The surface covered by this minibinder belonged to a helix-turn-helix transcriptional regulator from Pseudomonadota, whose sequence here may represent a single domain. It was mostly helical, with tryptophans and other nonpolar side chains lying among charged ones. All structures and effects on binding were computed, and none was tested by experiment.

Target sequence: MTTTHFDQLQIAERWGLSPKTLERWRVIGTGPKYIRLPGKVIYRLCDIEAYENECLVSSTAEFRKHTKPSDQPVTTGQS

Starting binder, 81 residues: SPSPADRAELRRLYRALAEFEREMIANAGQITIRMAVKLFAIAQIFEFMRQGGGPREAIEMMREVLSEEQFRDVMDRFRRQ

Co-folded model of the target and the binder:
Amino acid sequence: MTTTHFDQLQIAERWGLSPKTLERWRVIGTGPKYIRLPGKVIYRLCDIEAYENECLVSSTAEFRKHTKPSDQPVTTGQS
Amino acid sequence: SPSPADRAELRRLYRALAEFEREMIANAGQITIRMAVKLFAIAQIFEFMRQGGGPREAIEMMREVLSEEQFRDVMDRFRRQ
Repeated sequence: MTTTHFDQLQIAERWGLSPKTLERWRVIGTGPKYIRLPGKVIYRLCDIEAYENECLVSSTAEFRKHTKPSDQPVTTGQS
Repeated sequence: SPSPADRAELRRLYRALAEFEREMIANAGQITIRMAVKLFAIAQIFEFMRQGGGPREAIEMMREVLSEEQFRDVMDRFRRQ
């Protein structure tokens, strides 16, 4: 059977990030959804994959703007 | 509030990280899922610096997000400015 749950170290290795980055994300309220158990945190594969897809889609959402960018930059950067 | 020296240090860090990120993307050929997650993590460091966060914490965040080799590359760029 395929593994469907991971601990923090496994996700850190998956993404090549320090486990401290995952801890920071949980404090800030960003990153993949997680399950808090007594003394540990567990990640479901489906929630990890959803977060990965969200990261990929971010650049696609930028492309969906209707109007072409003007020749001059705007206040909040390129649009 | 950050001192003038801290603000100057933050600008140099920002530039170094941005140069590193641009080259990483250019050298990749295509963006994998693993790379996309790392770019998202780097974006959080940029936001921290834009909001006036301390340069020491920004460096620590870089150490947490980047591989040892990548971190050394960014710090080399920072020192050369």

The binder's second helix lay across target Trp15, Trp25, Glu52, Cys55 and Leu56, while its third met the target between Leu17 and Arg24. Each round applied one or more swaps to the current lead, initially the starting binder, and was judged against it.

In round 1, once p.Glu64Arg was made, the predicted interaction with the target was undermined. Binder Glu64, in the third helix, had formed a salt bridge with target Arg24, lain against Ser18 and Lys20, and hydrogen-bonded through its backbone to Ser18 and Thr21. The variant could not be placed reliably, but a positive charge beside target Lys20 and Arg24 was plausibly repelled. The swap was dropped.

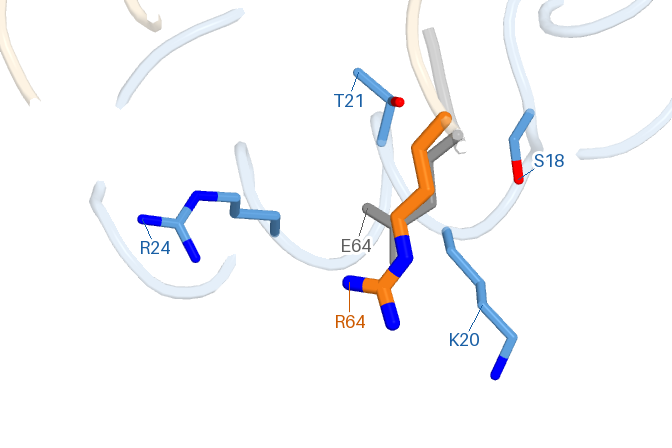
The p.Glu64Arg swap near target Ser18, Lys20, Thr21 and Arg24, with the old side chain gray, the new one orange and target residues blue. In every panel, a dashed line is a polar contact in that particular model; the text counts only contacts that most of the models share.

Under p.Ile33Leu + p.Ala41Gly + p.Val65Ile, in round 2, computed affinity went down sharply. Binder Ile33 and Ala41, in the second helix, had rested on target Glu52 and Trp25 respectively, and Val65, in the third, on Leu17. No dependable binding arrangement emerged, and the set was discarded. Glycine removes a methyl group and tends to loosen helices, although its share of the loss was unknown.

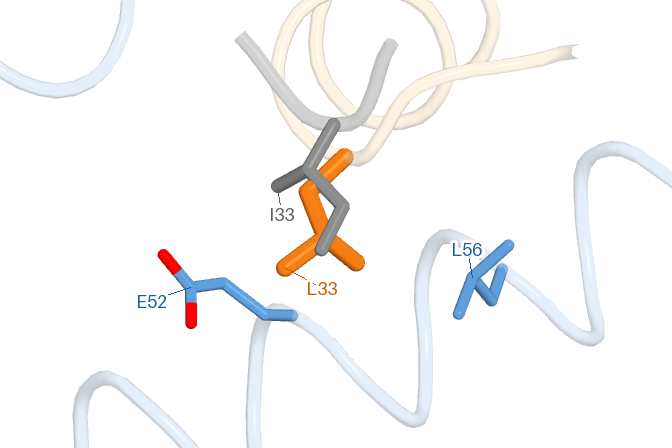
The p.Ile33Leu swap beside target Glu52 and Leu56.

With p.Ile33Val + p.Phe40Leu + p.Gln44Ile engineered in for round 3, the binder was predicted to be a far looser partner. Along its second helix, Ile33 had touched target Glu52, Phe40 had touched Cys55, and Gln44 had hydrogen-bonded to Trp25. An isoleucine side chain cannot make that bond, which may have mattered, but the variant's position was uncertain and no swap was isolated. The lead stood.

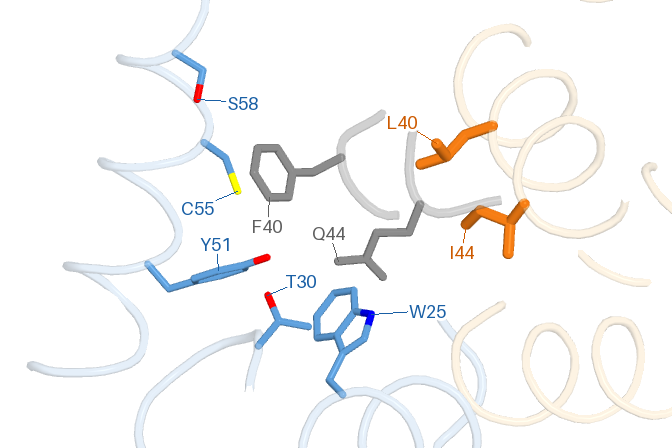
The p.Phe40Leu and p.Gln44Ile swaps, overlaid on the earlier pose, with target Trp25, Thr30, Tyr51, Cys55 and Ser58.

In round 4, p.Ala36His + p.Gln44Arg + p.Glu57Lys made the binder stick much less tightly in the prediction, and it was set aside without a trustworthy model of the complex. Binder Ala36, in the second helix, had nestled against target Cys55 and Leu56, where histidine might not fit. Arginine displaced the glutamine bonded to target Trp25, and lysine reversed the charge of third-helix Glu57, previously paired with target Arg24. Any of these could have contributed.

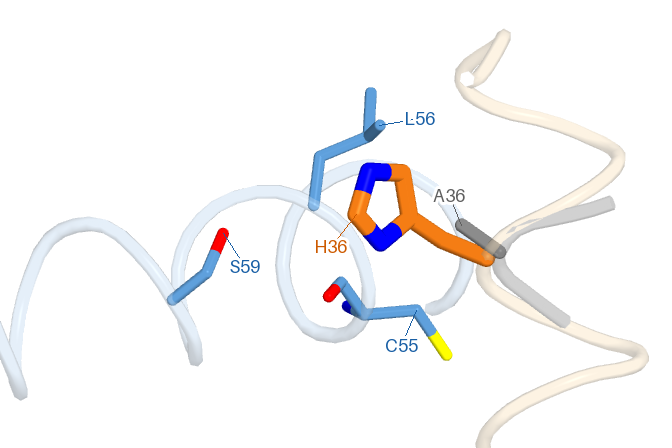
The p.Ala36His swap, overlaid on the earlier pose, near target Cys55, Leu56 and Ser59.

For round 5, the model said that p.Val37Asp greatly weakened the interface. Binder Val37, in the second helix, had packed against target Trp15 and Cys55. Aspartate is similar in size but charged, and stripping water from a charge to press it against nonpolar groups is costly. That was the likely explanation, though the new contacts could not be established. Valine stayed.

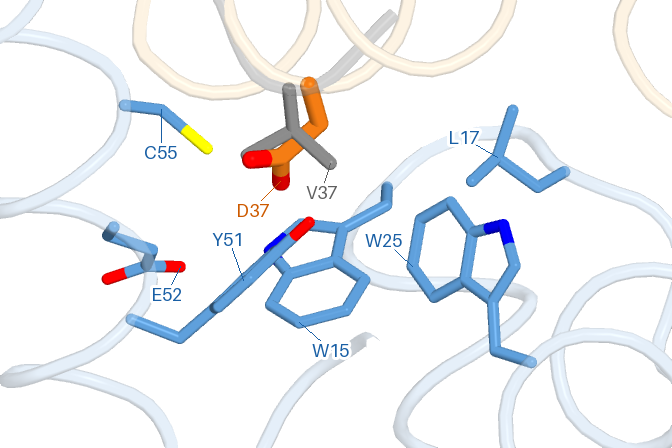
The p.Val37Asp swap, overlaid on the earlier pose, among target Trp15, Leu17, Trp25, Tyr51, Glu52 and Cys55.

Once p.Lys38Glu + p.Gln44Ile + p.Glu64Arg was introduced in round 6, the modelled interaction was severely undermined. Binder Lys38, in the second helix, had only grazed target Gly16 and Leu17. The other swaps removed the side chain bonded to target Trp25 and repeated the charge reversal of round 1. With no credible placement, the extra loss could not be divided between positions 38 and 44. Nothing was kept.

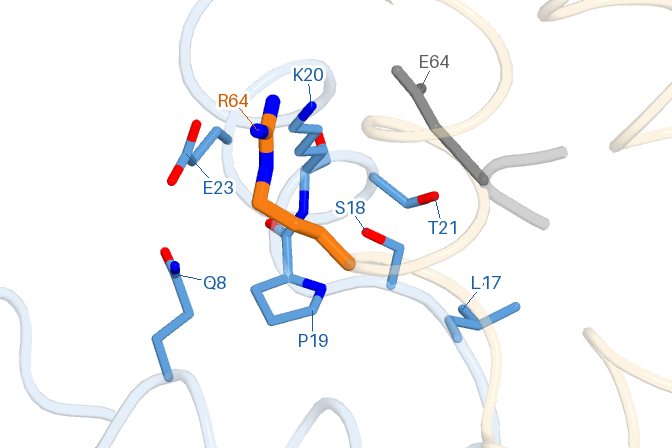
The p.Glu64Arg swap, overlaid on the earlier pose, with target Gln8, Leu17 through Thr21, and Glu23.

Under p.Ala36Ser + p.Lys38Ile + p.Glu64Arg, in round 7, expected affinity went down. Serine put a hydroxyl where binder Ala36 had met target Cys55 and Leu56, and isoleucine removed a charge near target Gly16. The binding geometry was again unresolved. Since Arg64 alone had been unfavorable, the result said little about its companions, and the lead was unchanged.

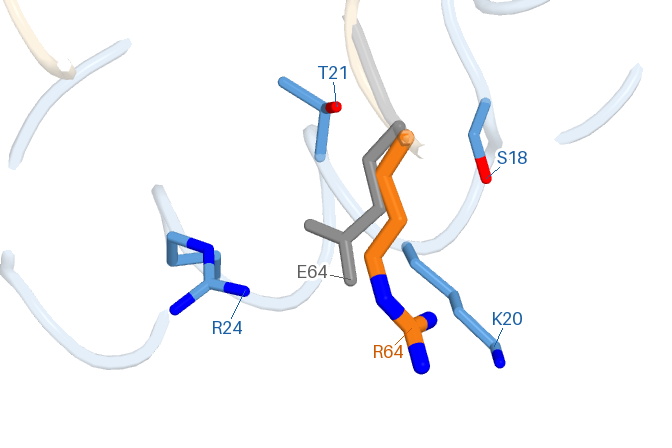
The p.Glu64Arg swap, overlaid on the earlier pose, beside target Ser18, Lys20, Thr21 and Arg24.

When p.Phe40Asn was engineered in for round 8, the target was predicted to find the binder a far tighter partner. The small, polar asparagine touched target Cys55, as phenylalanine had, and neighboring binder Leu39 gained contact with target Ser59. Removing the bulky ring may have let the second helix settle better, although these contacts hardly explained so large a gain. This variant became the current lead.

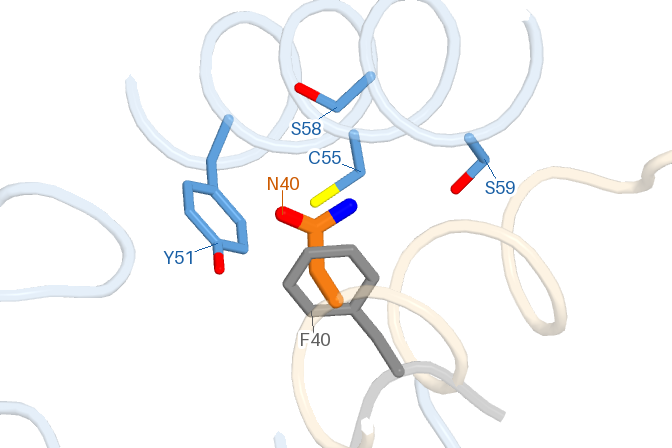
The p.Phe40Asn swap with target Tyr51, Cys55, Ser58 and Ser59.

Put simply, round 9's p.Glu21Arg + p.Ile33Pro + p.Met62Ile made the modelled binder stick more tightly. Binder position 21, in the first helix, went from no lasting contact to a salt bridge with target Glu62. Pro33 kept isoleucine's contacts with target Glu52 and Leu56, near the start of the second helix, where proline is usually tolerated. Neither residue at binder position 62, in the third helix, engaged the target consistently.

Elsewhere, binder Val37 gained target Tyr51 and Glu52, and Lys38 hydrogen-bonded to the Gly16 backbone, while binder Ala36 and Leu39 lost a backbone hydrogen bond and a packing contact, respectively, with target Ser59. The new charge pair was a plausible contributor, but no swap could be credited alone. All three were carried forward as the current lead.

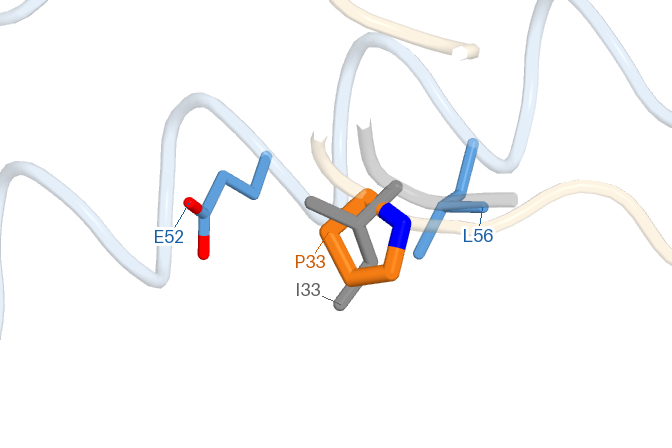
The p.Ile33Pro swap beside target Glu52 and Leu56.

In round 10, the model indicated that p.Ile25Val left the interface about as strong as before. Both side chains, at this first-helix position, leaned on target Phe63, suggesting that the shorter one still reached the ring adequately. The lead retained isoleucine.

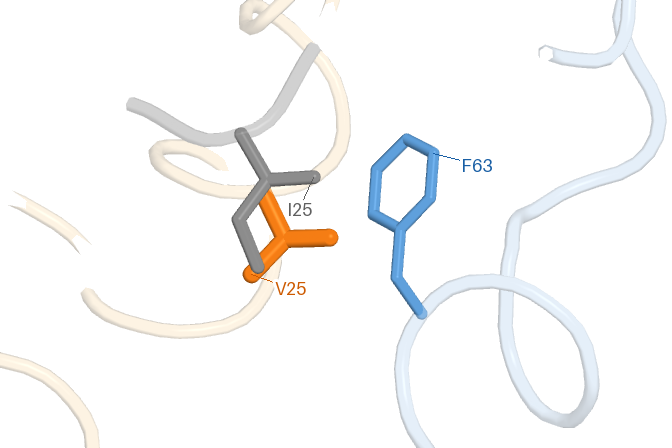
The p.Ile25Val swap next to target Phe63.

Once p.Glu64Tyr was made in round 11, the predicted interaction was essentially preserved. Tyrosine gave up the salt bridge with target Arg24 but kept the backbone hydrogen bonds to Ser18 and Thr21 and the packing on Ser18 and Lys20. The negative charge thus appeared dispensable in this lead, so the earlier arginine may have suffered more from repulsion than from a missing bridge. Glu64 remained.

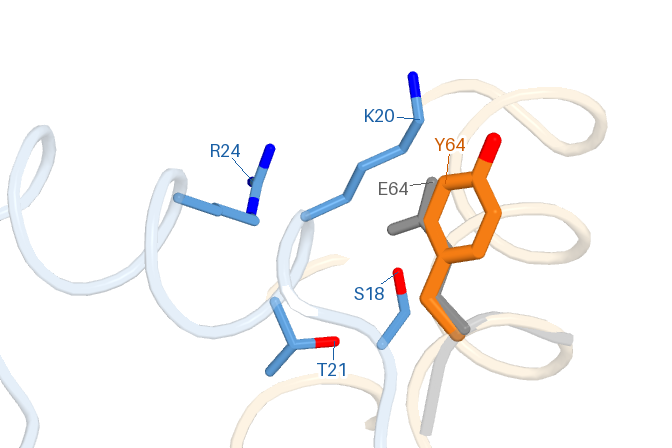
The p.Glu64Tyr swap with target Ser18, Lys20, Thr21 and Arg24.

Under p.Asn40His, in round 12, computed affinity held roughly steady. In the current lead, binder Asn40 hydrogen-bonded to target Tyr51 and touched Cys55. Histidine did both and also packed against Tyr51, while binder Val37 gained target Trp25 and Glu64 lost its backbone bond to target Thr21. Since a polar ring was tolerated, phenylalanine's drawback may have involved polarity as well as size. Asparagine was retained.

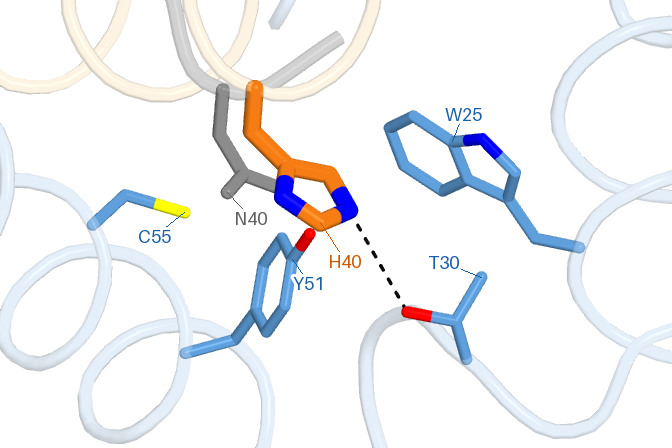
The p.Asn40His swap among target Trp25, Thr30, Tyr51 and Cys55.

With p.Lys38Arg + p.Ala41Met + p.Glu64Leu built in for round 13, the binder was expected to be a much looser partner. Arg38 bonded to the target backbone at Trp15 as well as Gly16, and Met41 pressed on target Trp25, which alanine had only brushed. Leu64 shifted toward target Thr21 and Arg24, surrendering the salt bridge and the contacts with Ser18 and Lys20.

Binder Val37 traded target Glu52 for Trp25, Gln44 lost its bond to Trp25, and Met61 left target Arg24. The larger residue at position 41 may have disturbed the fit, though it was not tested alone. The set was rejected.

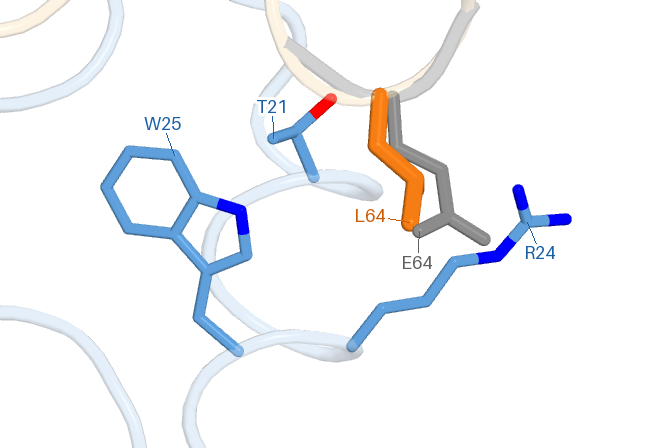
The p.Glu64Leu swap, with the old binder overlaid on the new pose, near target Thr21, Arg24 and Trp25.

In round 14, p.Pro33Phe + p.Ala36Ile + p.Glu64Met was predicted to make the binder stick far less tightly. Binder Pro33 and Ala36 had sat compactly on target Glu52, Cys55 and Leu56, and enlarging both could have crowded that patch. Methionine also removed the charge facing target Arg24, a loss tolerated with tyrosine. No reliable complex was available to distinguish these effects, and the lead stood.

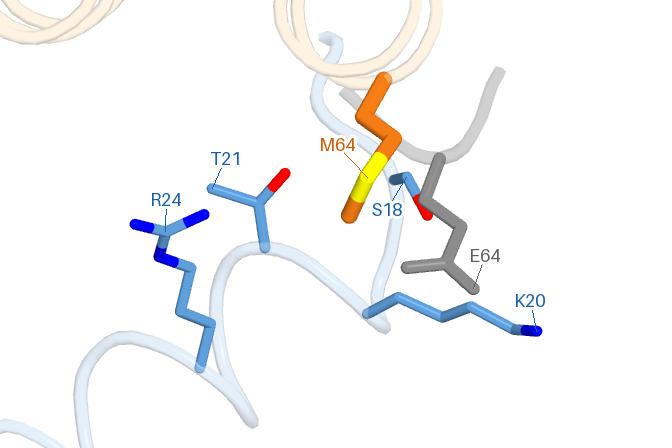
The p.Glu64Met swap beside target Ser18, Lys20, Thr21 and Arg24.

For round 15, the model said that p.Ile31Val left the interface's strength largely intact. Binder Ile31, in the loop before the second helix, had touched target Ser59 and Phe63. Valine kept only Phe63, suggesting that the aromatic contact was sufficient here. Isoleucine stayed.

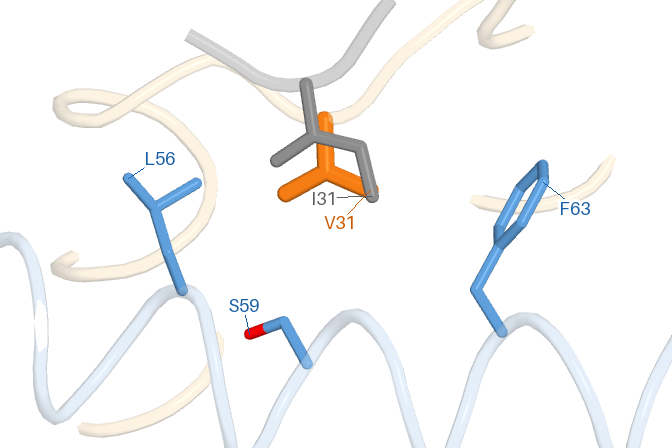
The p.Ile31Val swap with target Leu56, Ser59 and Phe63.

Once p.Ile31Thr + p.Leu39Asn + p.Ala41Leu was made in round 16, the computed interaction was badly undermined. Thr31, shaped like valine but polar, lost target Phe63 and merely skimmed Leu56 and Ser59. Asn39, like leucine before it, scarcely reached target Ser59. Leu41 packed on target Leu17, Thr21 and Trp25, yet binder Arg34 lost its bond to the target Glu13 backbone, Val37 left Glu52, and Glu64 no longer packed on Ser18. Lost aromatic contact and crowding at position 41 were both possible causes. The swaps were discarded.

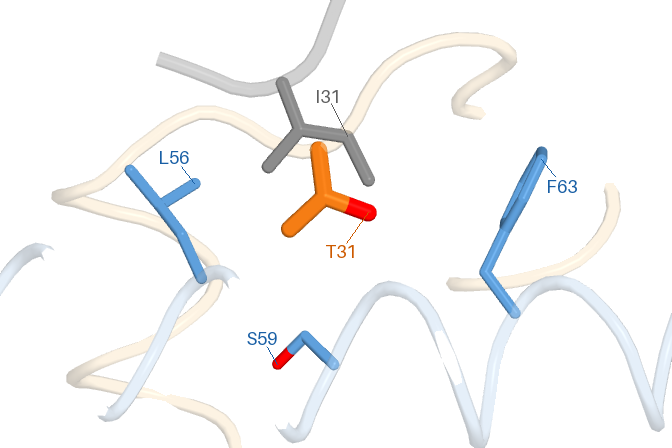
The p.Ile31Thr swap near target Leu56, Ser59 and Phe63.

Under p.Val65Ile, in round 17, predicted affinity stayed about level. Binder Val65 had made only glancing contact with target Gly16, Leu17 and Thr21, whereas isoleucine rested on Thr21. The added packing brought no evident benefit, and valine remained.

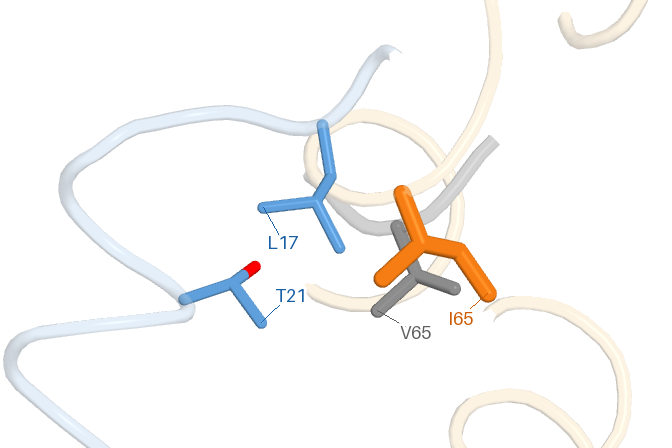
The p.Val65Ile swap beside target Leu17 and Thr21.

When p.Ala36Glu was engineered in for round 18, the binder became a far looser partner in the prediction. Glutamate still touched target Cys55 and Leu56 and added a hydrogen bond to the Leu56 backbone, but binder Ile31 lost target Ser59 and Pro33 lost Leu56. A long, charged side chain probably fitted poorly in this close, largely nonpolar spot and displaced its neighbors. Alanine was kept.

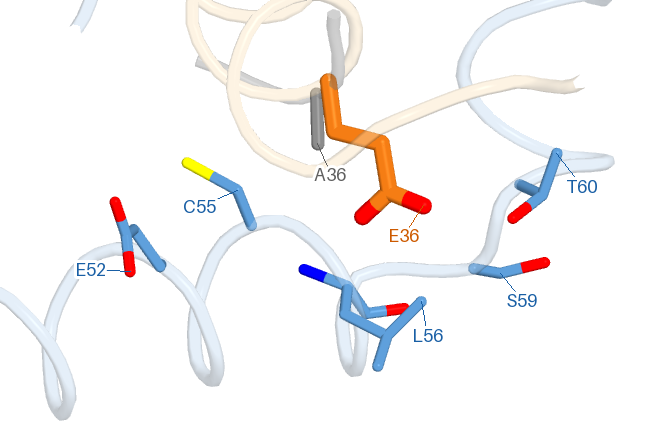
The p.Ala36Glu swap among target Glu52, Cys55, Leu56, Ser59 and Thr60.

The best design overall was the round 9 lead, carrying p.Glu21Arg + p.Ile33Pro + p.Phe40Asn + p.Met62Ile. Its interface was confidently modelled, and its predicted binding far exceeded that of the starting binder.

Final sequence: SPSPADRAELRRLYRALAEFRREMIANAGQITPRMAVKLNAIAQIFEFMRQGGGPREAIEMIREVLSEEQFRDVMDRFRRQ

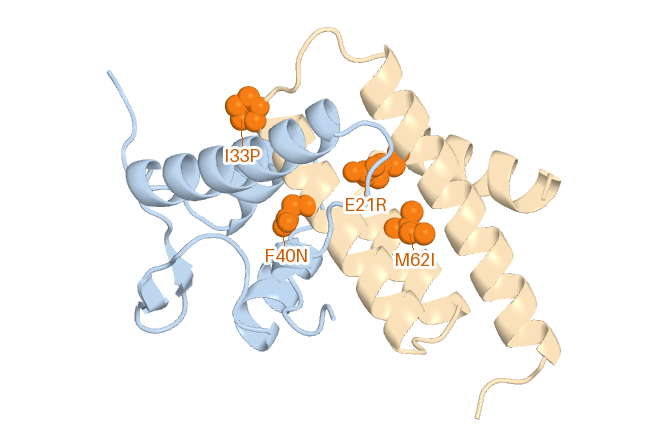
The whole final complex, with the target pale blue, the binder pale orange and side chains that differ from the start as orange spheres.

The predictions favored an interface centered on the binder's second helix: a small Ala36 against target Cys55 and Leu56, a nonpolar Val37 against Trp15, Tyr51 and Cys55, and asparagine or histidine at position 40, bonded to Tyr51. Binder Arg34 and Lys38 bonded to the target backbone, Gln44 to Trp25, and Pro33 rested on Glu52 and Leu56, though none was tested alone. At the edges, isoleucine or valine at binder positions 25 and 31 suited target Phe63, and Arg21, introduced with other swaps, paired with target Glu62. In the third helix, Met61 lay against target Arg24, and position 64 accepted glutamate or tyrosine with its backbone bonds intact.

The clearest things to avoid, by prediction, were a negative charge at binder position 36 or 37, phenylalanine at 40 and arginine at 64. Enlarging Ala41 or replacing Gln44 also looked risky, but only on the evidence of combined swaps.